# Design review: a minibinder for a Wbl-type domain protein

One arginine on the target meets the starting binder in three ways at once: against a leucine, against a phenylalanine, and in a salt bridge with an aspartate. The target is a 4Fe-4S Wbl-type domain-containing protein from Streptosporangiaceae, and the binder is a helical miniprotein of 68 residues.

Target sequence: MDTSRSASDHNRLEQAVAELAEWAALPEGVVDFHDGGDGRWGVTTAVSRDGEYQTSPCARCPWRKDAPLGAFPPEVYRHSASTTYDMSVHIFSCHACTAEQPKTCAGFLLRGAADNLAIRRRNHDYSDVHAGGAELYDSYRDMAIANGVDPDDPALAPCRGDRHGRAGADWTPPPADATGGPR

Starting binder: NPFRILLLDYYNLPQDPDFSEGEKAIIKRHLKKNMRKALAKGYDPSQDPSFTPEQRAYFKKIKEEVQQ

This is the structural model for those sequences.
């Protein structure tokens, strides 16, 4: 029985709204780096205000089931889980982009962004986002587990469920036939 | 201008139908709080030409509410 839904939701919103104000005061650019623990990889956090996003998953998108497993240490996947939490103000960016020009990941928009406050505040129609024929994990949790995060890791408990996106998830372009022009 | 960014966020957020009326009231309380701060620092979003006429009208309404 969900006996604290309204009160807990209001507290979470209060915190998230206050956090938006803190982010609004920061200059654009890199503000943090979280070490992945392997001496090589980590997670860069950057402030960006242009709202750029991808309309289909890039070739190396970690949301793709055909992405190389273990491309990053589990701590990278564990740390970025928070982008999929309810009322999160942190956006999952495409790994092919630079920290200076981050773009919101199409896989994230399709599978993990539904309750993300930073996405919701954009009030933008993401119906132009599509899987592009890629097979994607159904949830961040599934992706993280596939990449070595313990299924019982507390960082995964707040992750939202399957196909919890905020984009035209059911829309798929025709297979690449006579219309394979540049994008 | 962080006030422009934040006030636009508070204008956009309540348009999401997934927020309850109680949640929209929380967002509006923060909108009013930050409207007072913006006005005290000399920024009036109801006069900002980068907003649409609809947005400016809404901010004018909020400005009047916080000045009463």
């Amino acid at each position: 029985m969900d006996t604290s839904r309204s009160a807990s939701d209001h507290n979470r919103l209060e915190q998230a709204v206050a956090e938006l104000a803190e982010w609004a005061a920061l200059p654009e650019g890199v503000v943090d780096f979280h070490d992945g623990g392997d001496g090589r990889w980590g997670v860069t956090t950057a402030v960006s205000r242009d709202g750029e996003y991808q309309t289909s998953p890039c070739a190396r998108c970690p949301w793709r089931k055909d992405a190389p497993l273990g491309a990053f240490p589990p701590e990278v996947y564990r740390h970025s889980a928070s982008t999929t939490y309810d009322m999160s103000v942190h956006i999952f960016s495409c790994h092919a982009c630079t920290a200076e020009q981050p773009k919101t990941c199409a896989g994230f928009l399709l599978r993990g962004a539904a309750d993300n406050l930073a996405i919701r505040r954009r009030n933008h129609d993401y119906s132009d986002v599509h899987a592009g024929g890629a097979e994607l994990y159904d949830s961040y949790r599934d992706m993280a587990i596939a990449n070595g995060v313990d299924p019982d890791d507390p960082a995964l408990a707040p992750c939202r469920g399957d196909r919890h996106g905020r984009a035209g998830a059911d829309w798929t372009p025709p297979p690449a036939d006579a219309t394979g022009g540049p994008r | 201008n962080p006030f422009r960014i934040l006030l636009l966020d508070y204008y956009n957020l309540p348009q999401d139908p997934d927020f309850s009326e109680g949640e929209k009231a929380i967002i509006k309380r923060h909108l009013k709080k930050n409207m007072r701060k913006a006005l005290a620092k000399g920024y009036d979003p109801s006069q900002d030409p980068s907003f649409t006429p609809e947005q400016r009208a809404y901010f004018k309404k909020i400005k009047e509410e916080v000045q009463q």

That arginine is target R120. Binder helix 1 runs from target A24 toward R120 and R121, the following loop reaches target M87 and R166, and helix 2 lies along target H10, L13, E14 and V17.

All structures and outcomes here are computed predictions, with nothing measured. Each step makes substitutions in the parent, the best binder so far.

## Helix 1 and the adjoining loop

Step 1 is Q15F+F19L. Binder Q15 hydrogen-bonds to target N123, and F19 rests against target M87, L117 and R120. In predicted binding against the parent, the advantage goes to the parent by a wide margin. The variant cannot be placed reliably. Leucine may cover the patch less well than the aromatic ring, though the glutamine's hydrogen bond is removed too.

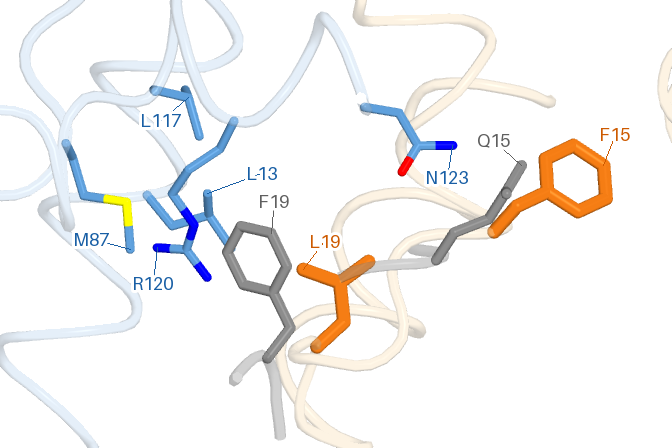
Q15F+F19L overlaid on the parent's pose, with old side chains gray, new ones orange, and target L13, M87, L117, R120 and N123 blue. These views use one predicted model apiece and draw its polar contacts as dashes; the text goes by what most predictions agree on, which may be fewer bonds.

Step 2, L6V+Q15R, changes the leucine lying against target L20 and A21, and again the glutamine bonded to target N123. The variant's predicted binding outperforms the parent's, and it becomes the new parent. Binder V6 keeps target A21, while R15 only grazes target N123. These thinner contacts do not explain the gain, and neither substitution can be credited alone.

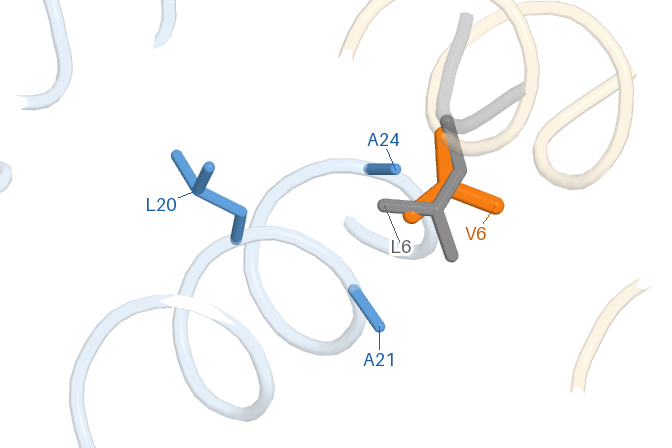
L6V beside target L20, A21 and A24.

Step 3 is L13R+D16E. Binder L13 nestles among target L117, R120 and R121, and D16 forms salt bridges with target R120 and R166. The binder bearing this pair is predicted to underperform the parent badly. No dependable pose emerges. A positive charge between target arginines is plausibly repelled, and the longer glutamate may misplace its carboxylate.

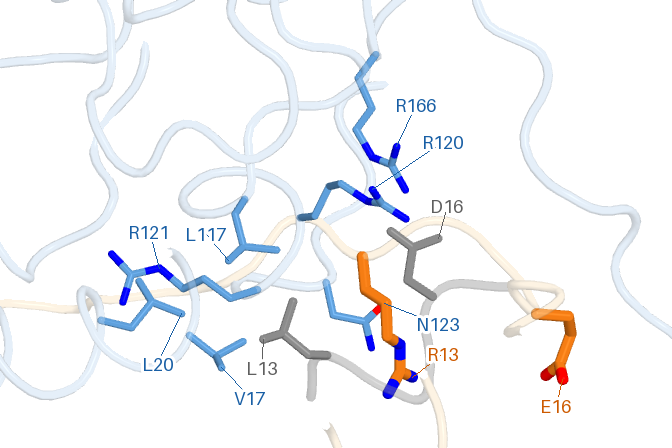
L13R+D16E overlaid on the parent's pose, near target L117, R120, R121 and R166.

Step 4, I5A+P17I+E23K, alters binder contacts with target A24 and R49 (from I5), target P174 (from P17) and target L13 (from E23). Set against the parent, the modelled advantage lies heavily with the parent. The variant's placement is uncertain, so lost packing, a looser loop and the reversed charge all remain possible causes.

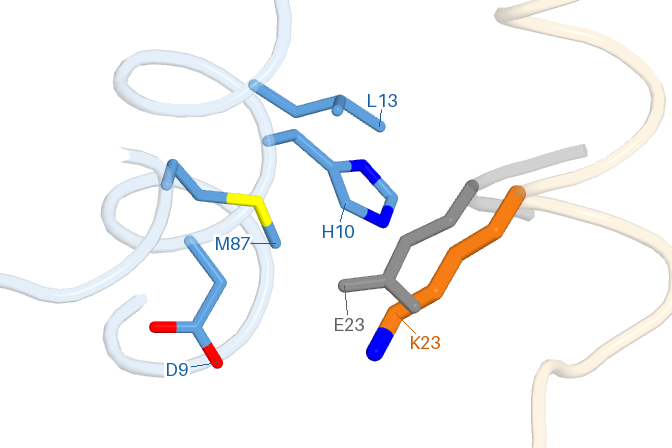
E23K overlaid on the parent's pose, near target D9, H10, L13 and M87.

Step 5 is D18N+F19N. Binder D18 pairs with target R166, and F19 covers target L13, M87, L117 and R120. The variant's computed binding falls far below the parent's. N18 merely brushes target R166, as N19 does target R120. The binder shifts, losing P2's contact with target A24 and N12's hydrogen bond to the target R121 backbone. This suggests that the loop helps hold helix 1 in place.

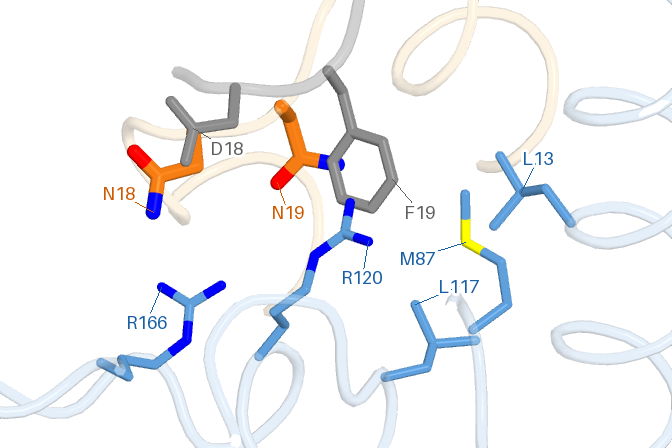
D18N+F19N with target L13, M87, L117, R120 and R166.

## Positions away from the contact surface

Step 6, P14L+K41Q+F51L, changes three binder residues with no consistent target contact. The binder bearing them is predicted to outperform the parent, and all three are carried forward. The new side chains also make no steady contact, but binder Y10 now reaches target L20. Proline lacks the backbone NH that helices use for hydrogen bonding, so replacing it might settle helix 1, although either other substitution could be responsible.

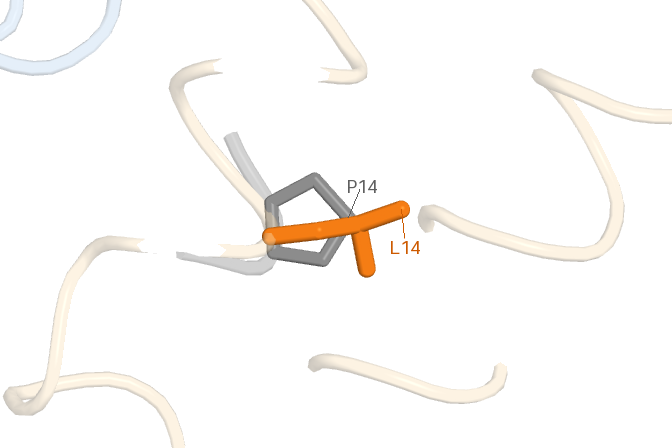
P14L, with no target residue close enough to be drawn.

## The arginine patch and the helix 2 face

Step 7 is L13E+Q55H. Binder L13 sits against target L117, R120 and R121, while Q55 in helix 3 skims target G180. Variant versus parent: a large predicted advantage to the parent. No trustworthy pose is found. Glutamate might seem a match for arginines, but this spot probably favors nonpolar contact with their aliphatic stems and the target leucine. The share due to Q55H is unknown.

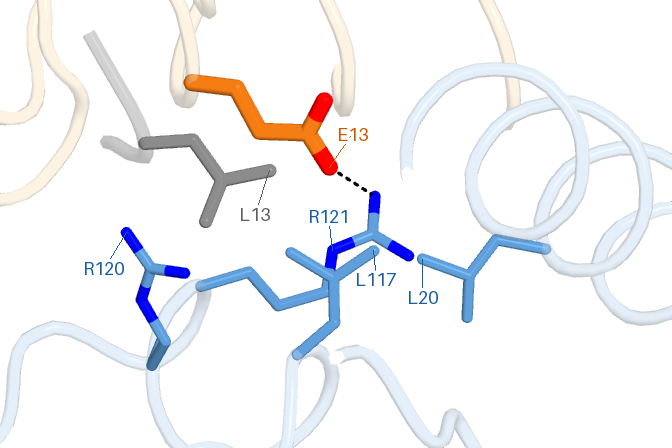
L13E among target L20, L117, R120 and R121.

Step 8, L13V+I26E+I27S, changes the same binder leucine and two helix 2 residues. I26 lies on target H10, L13 and E14, and I27 lightly touches target L13 and V17. The variant's modelled binding greatly underperforms the parent's, and its pose is unresolved. Valine may be too short, and a glutamate near target E14 could trade packing for repulsion.

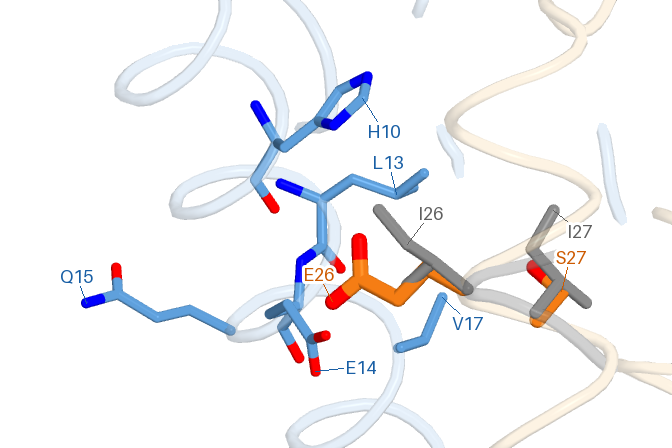
I26E+I27S overlaid on the parent's pose, near target H10, L13, E14 and V17.

## Along helix 1 and its neighbors

Step 9 is P2R+N12Y. Binder P2 contacts target A24 and A25. N12 rests on target R121 and N123 and hydrogen-bonds to that arginine's backbone. The binder bearing this pair is expected to perform like the parent, which is kept. R2 retains both alanine contacts, while Y12 holds only target N123, so the backbone hydrogen bond appears dispensable here.

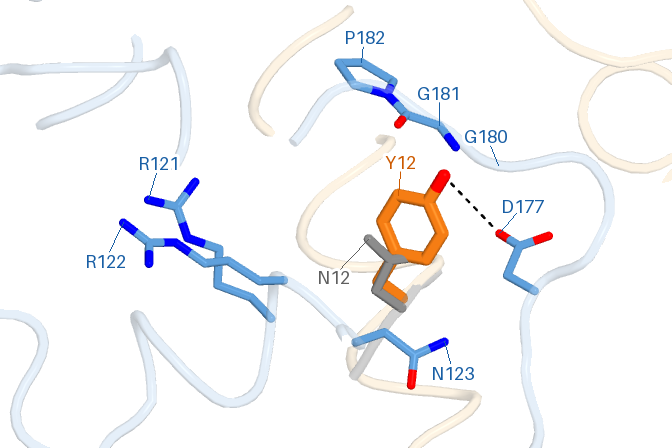
N12Y near target R121, R122, N123 and G180.

Step 10 is I5V+V6I+D18P. Binder I5 meets target A24 and R49, V6 meets target A21, and D18 bridges to target R166. Compared with the parent, the computed advantage is strongly the parent's. The variant has no well-defined placement. Proline may distort the loop as well as removing a charge, but reshaping the helix 1 face could also contribute.

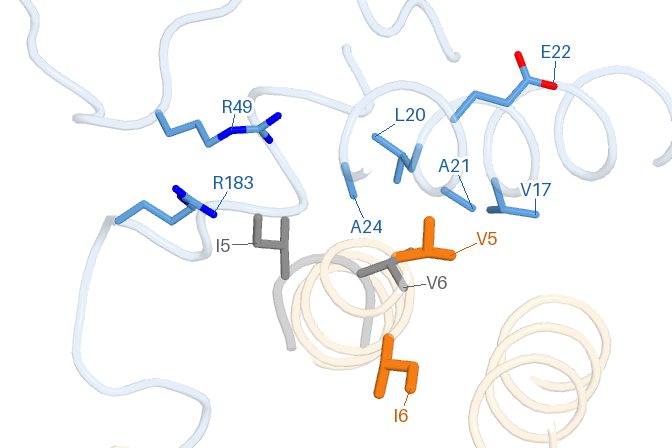
I5V+V6I overlaid on the parent's pose, near target L20, A21, A24 and R49.

Step 11, L13Q+D16E, returns to the binder leucine on target L117, R120 and R121, and the aspartate paired with target R120 and R166. The variant's predicted binding trails the parent's by a long way, with no reliable pose. Both substitutions preserve charge, which points to added polarity at binder position 13, added length at 16, or both.

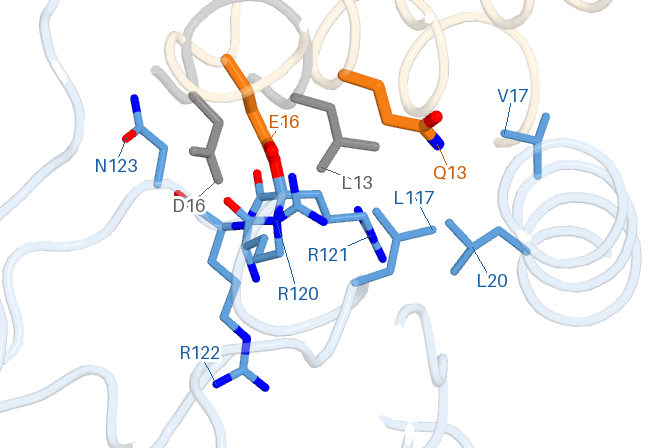
L13Q+D16E near target L117, R120, R121 and N123.

Step 12 is L13V+E23N+I27T. Besides that same leucine, it replaces binder E23, which leans on target L13, and I27, at the fringe of target L13 and V17. The binder bearing these is predicted to underperform the parent severely. Its contacts cannot be assigned. All three side chains shrink, so thinner packing across both helices is a reasonable guess.

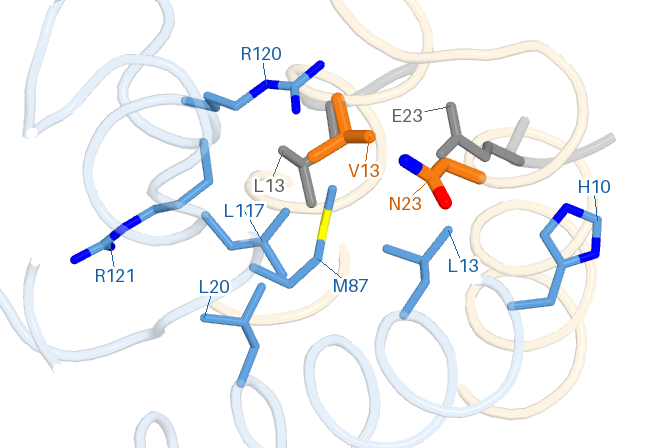
L13V+E23N overlaid on the parent's pose, near target L13, M87, L117, R120 and R121.

## The acidic loop and the interface rim

Step 13 is P2D+R15A+D18E. Binder P2 touches target A24 and A25, R15 in this parent lies on target A178, and D18 pairs with target R166. Variant versus parent: a predicted tie, so the parent stays. D2 keeps both alanines, A15 grazes target P182, and E18 bridges target R120 and R166. Binder Y11 gains target P182 and K28 hydrogen-bonds to the target R183 backbone, but K24 brings a like charge near that arginine. The gains and costs may cancel.

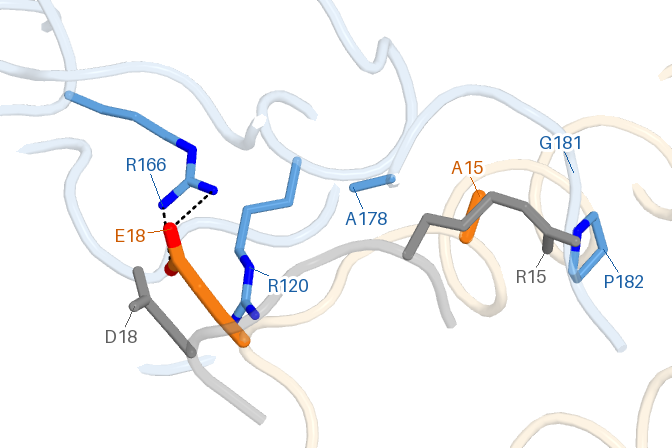
R15A+D18E with target R120, R166, A178 and P182.

Step 14 is Y10I+D16W+F19Y. Binder Y10 hydrogen-bonds to the target V17 backbone and lies against target V17 and L20. D16 bridges target R120 and R166, and F19 covers target M87, L117 and R120. The variant's modelled binding is far poorer than the parent's, and no convincing pose appears. A lost hydrogen bond, lost salt bridges and a hydroxyl on a largely nonpolar patch could each contribute.

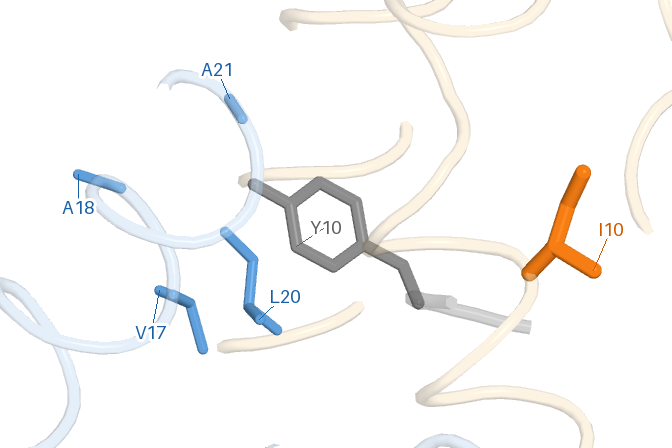
Y10I overlaid on the parent's pose, near target V17, A18, L20 and A21.

Step 15, D18N+R29E, changes two salt-bridging residues: binder D18 pairs with target R166, and binder R29 with target E14. The binder bearing both is predicted to perform like the parent, which is retained. N18 only brushes target R120 and R166, and E29 has no stable contact. Neither bridge seems essential, which makes F19N the likelier cause of the drop in step 5.

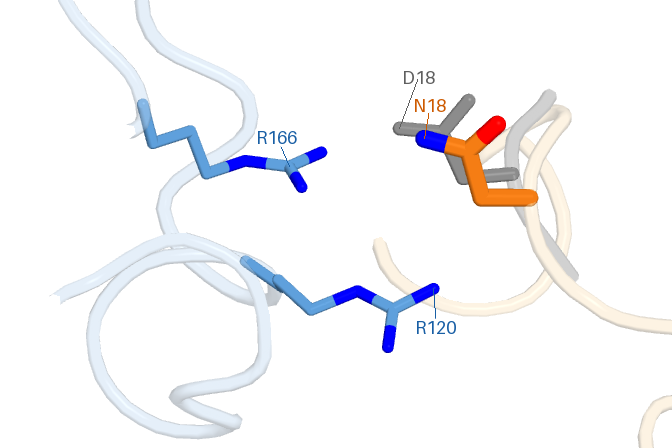
D18N beside target R120 and R166.

Step 16 is P2R+N12H+Q47E. Binder P2 sits on target A24 and A25, N12 engages target R121 and N123, and Q47 has no regular partner. Against the parent, computed binding is about even, and the substitutions are not adopted. R2 and H12 preserve the old contacts, H12 adds a hydrogen bond to the target T179 backbone, and E47 remains unengaged. An extra bond at the rim may be worth little where water can compete.

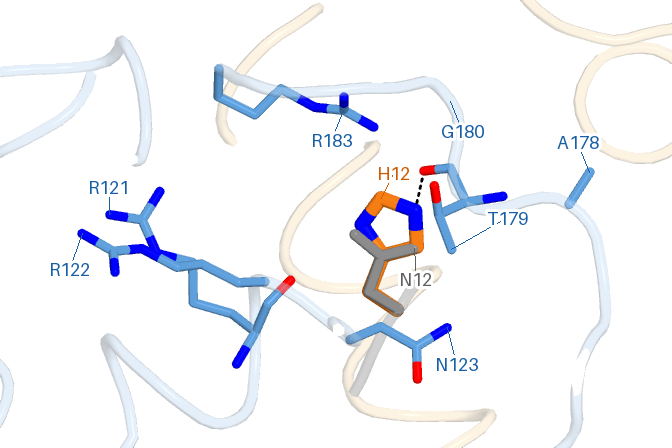
N12H near target R121, N123 and T179.

## The whole interface

The best design comes from step 6 and carries L6V+P14L+Q15R+K41Q+F51L. Its predicted binding is far better than the starting binder's, and its interface is modelled with confidence.

Final binder: NPFRIVLLDYYNLLRDPDFSEGEKAIIKRHLKKNMRKALAQGYDPSQDPSLTPEQRAYFKKIKEEVQQ

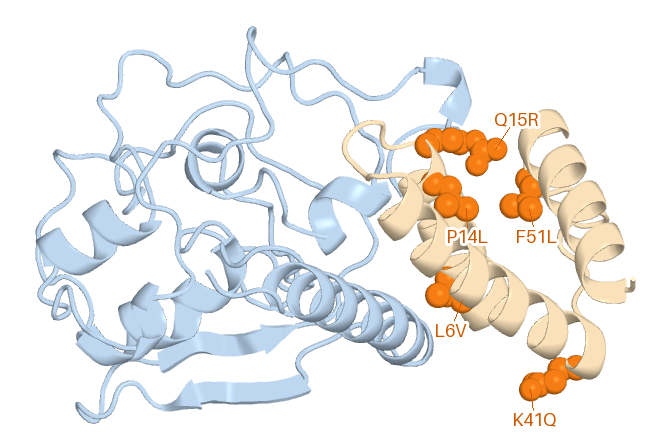
The final complex, with the target pale blue, the binder pale orange, and side chains that differ from the start as orange spheres.

The predictions favor surrounding target R120 with a leucine at binder position 13, an aspartate at 16 that also reaches target R166, and a phenylalanine at 19 over target M87 and L117. Every variant that alters one of these does far worse, although always alongside other substitutions. Binder I5, Y10, E23 and I26 support this core along the target surface from H10 to A24, and are worth keeping on similarly confounded evidence. Valine fits at binder position 6.

The rim looks more permissive. Binder position 2 accepts either charge, 12 accepts aromatic rings, 15 accepts arginine or alanine, and the salt bridges from 18 and 29 appear optional. Positions off the contact surface also deserve attention. The predictions weigh against charged, polar or shorter residues at binder position 13, larger ones at 16, proline at 18, replacement of F19, and polar substitutes for the helix 2 isoleucines.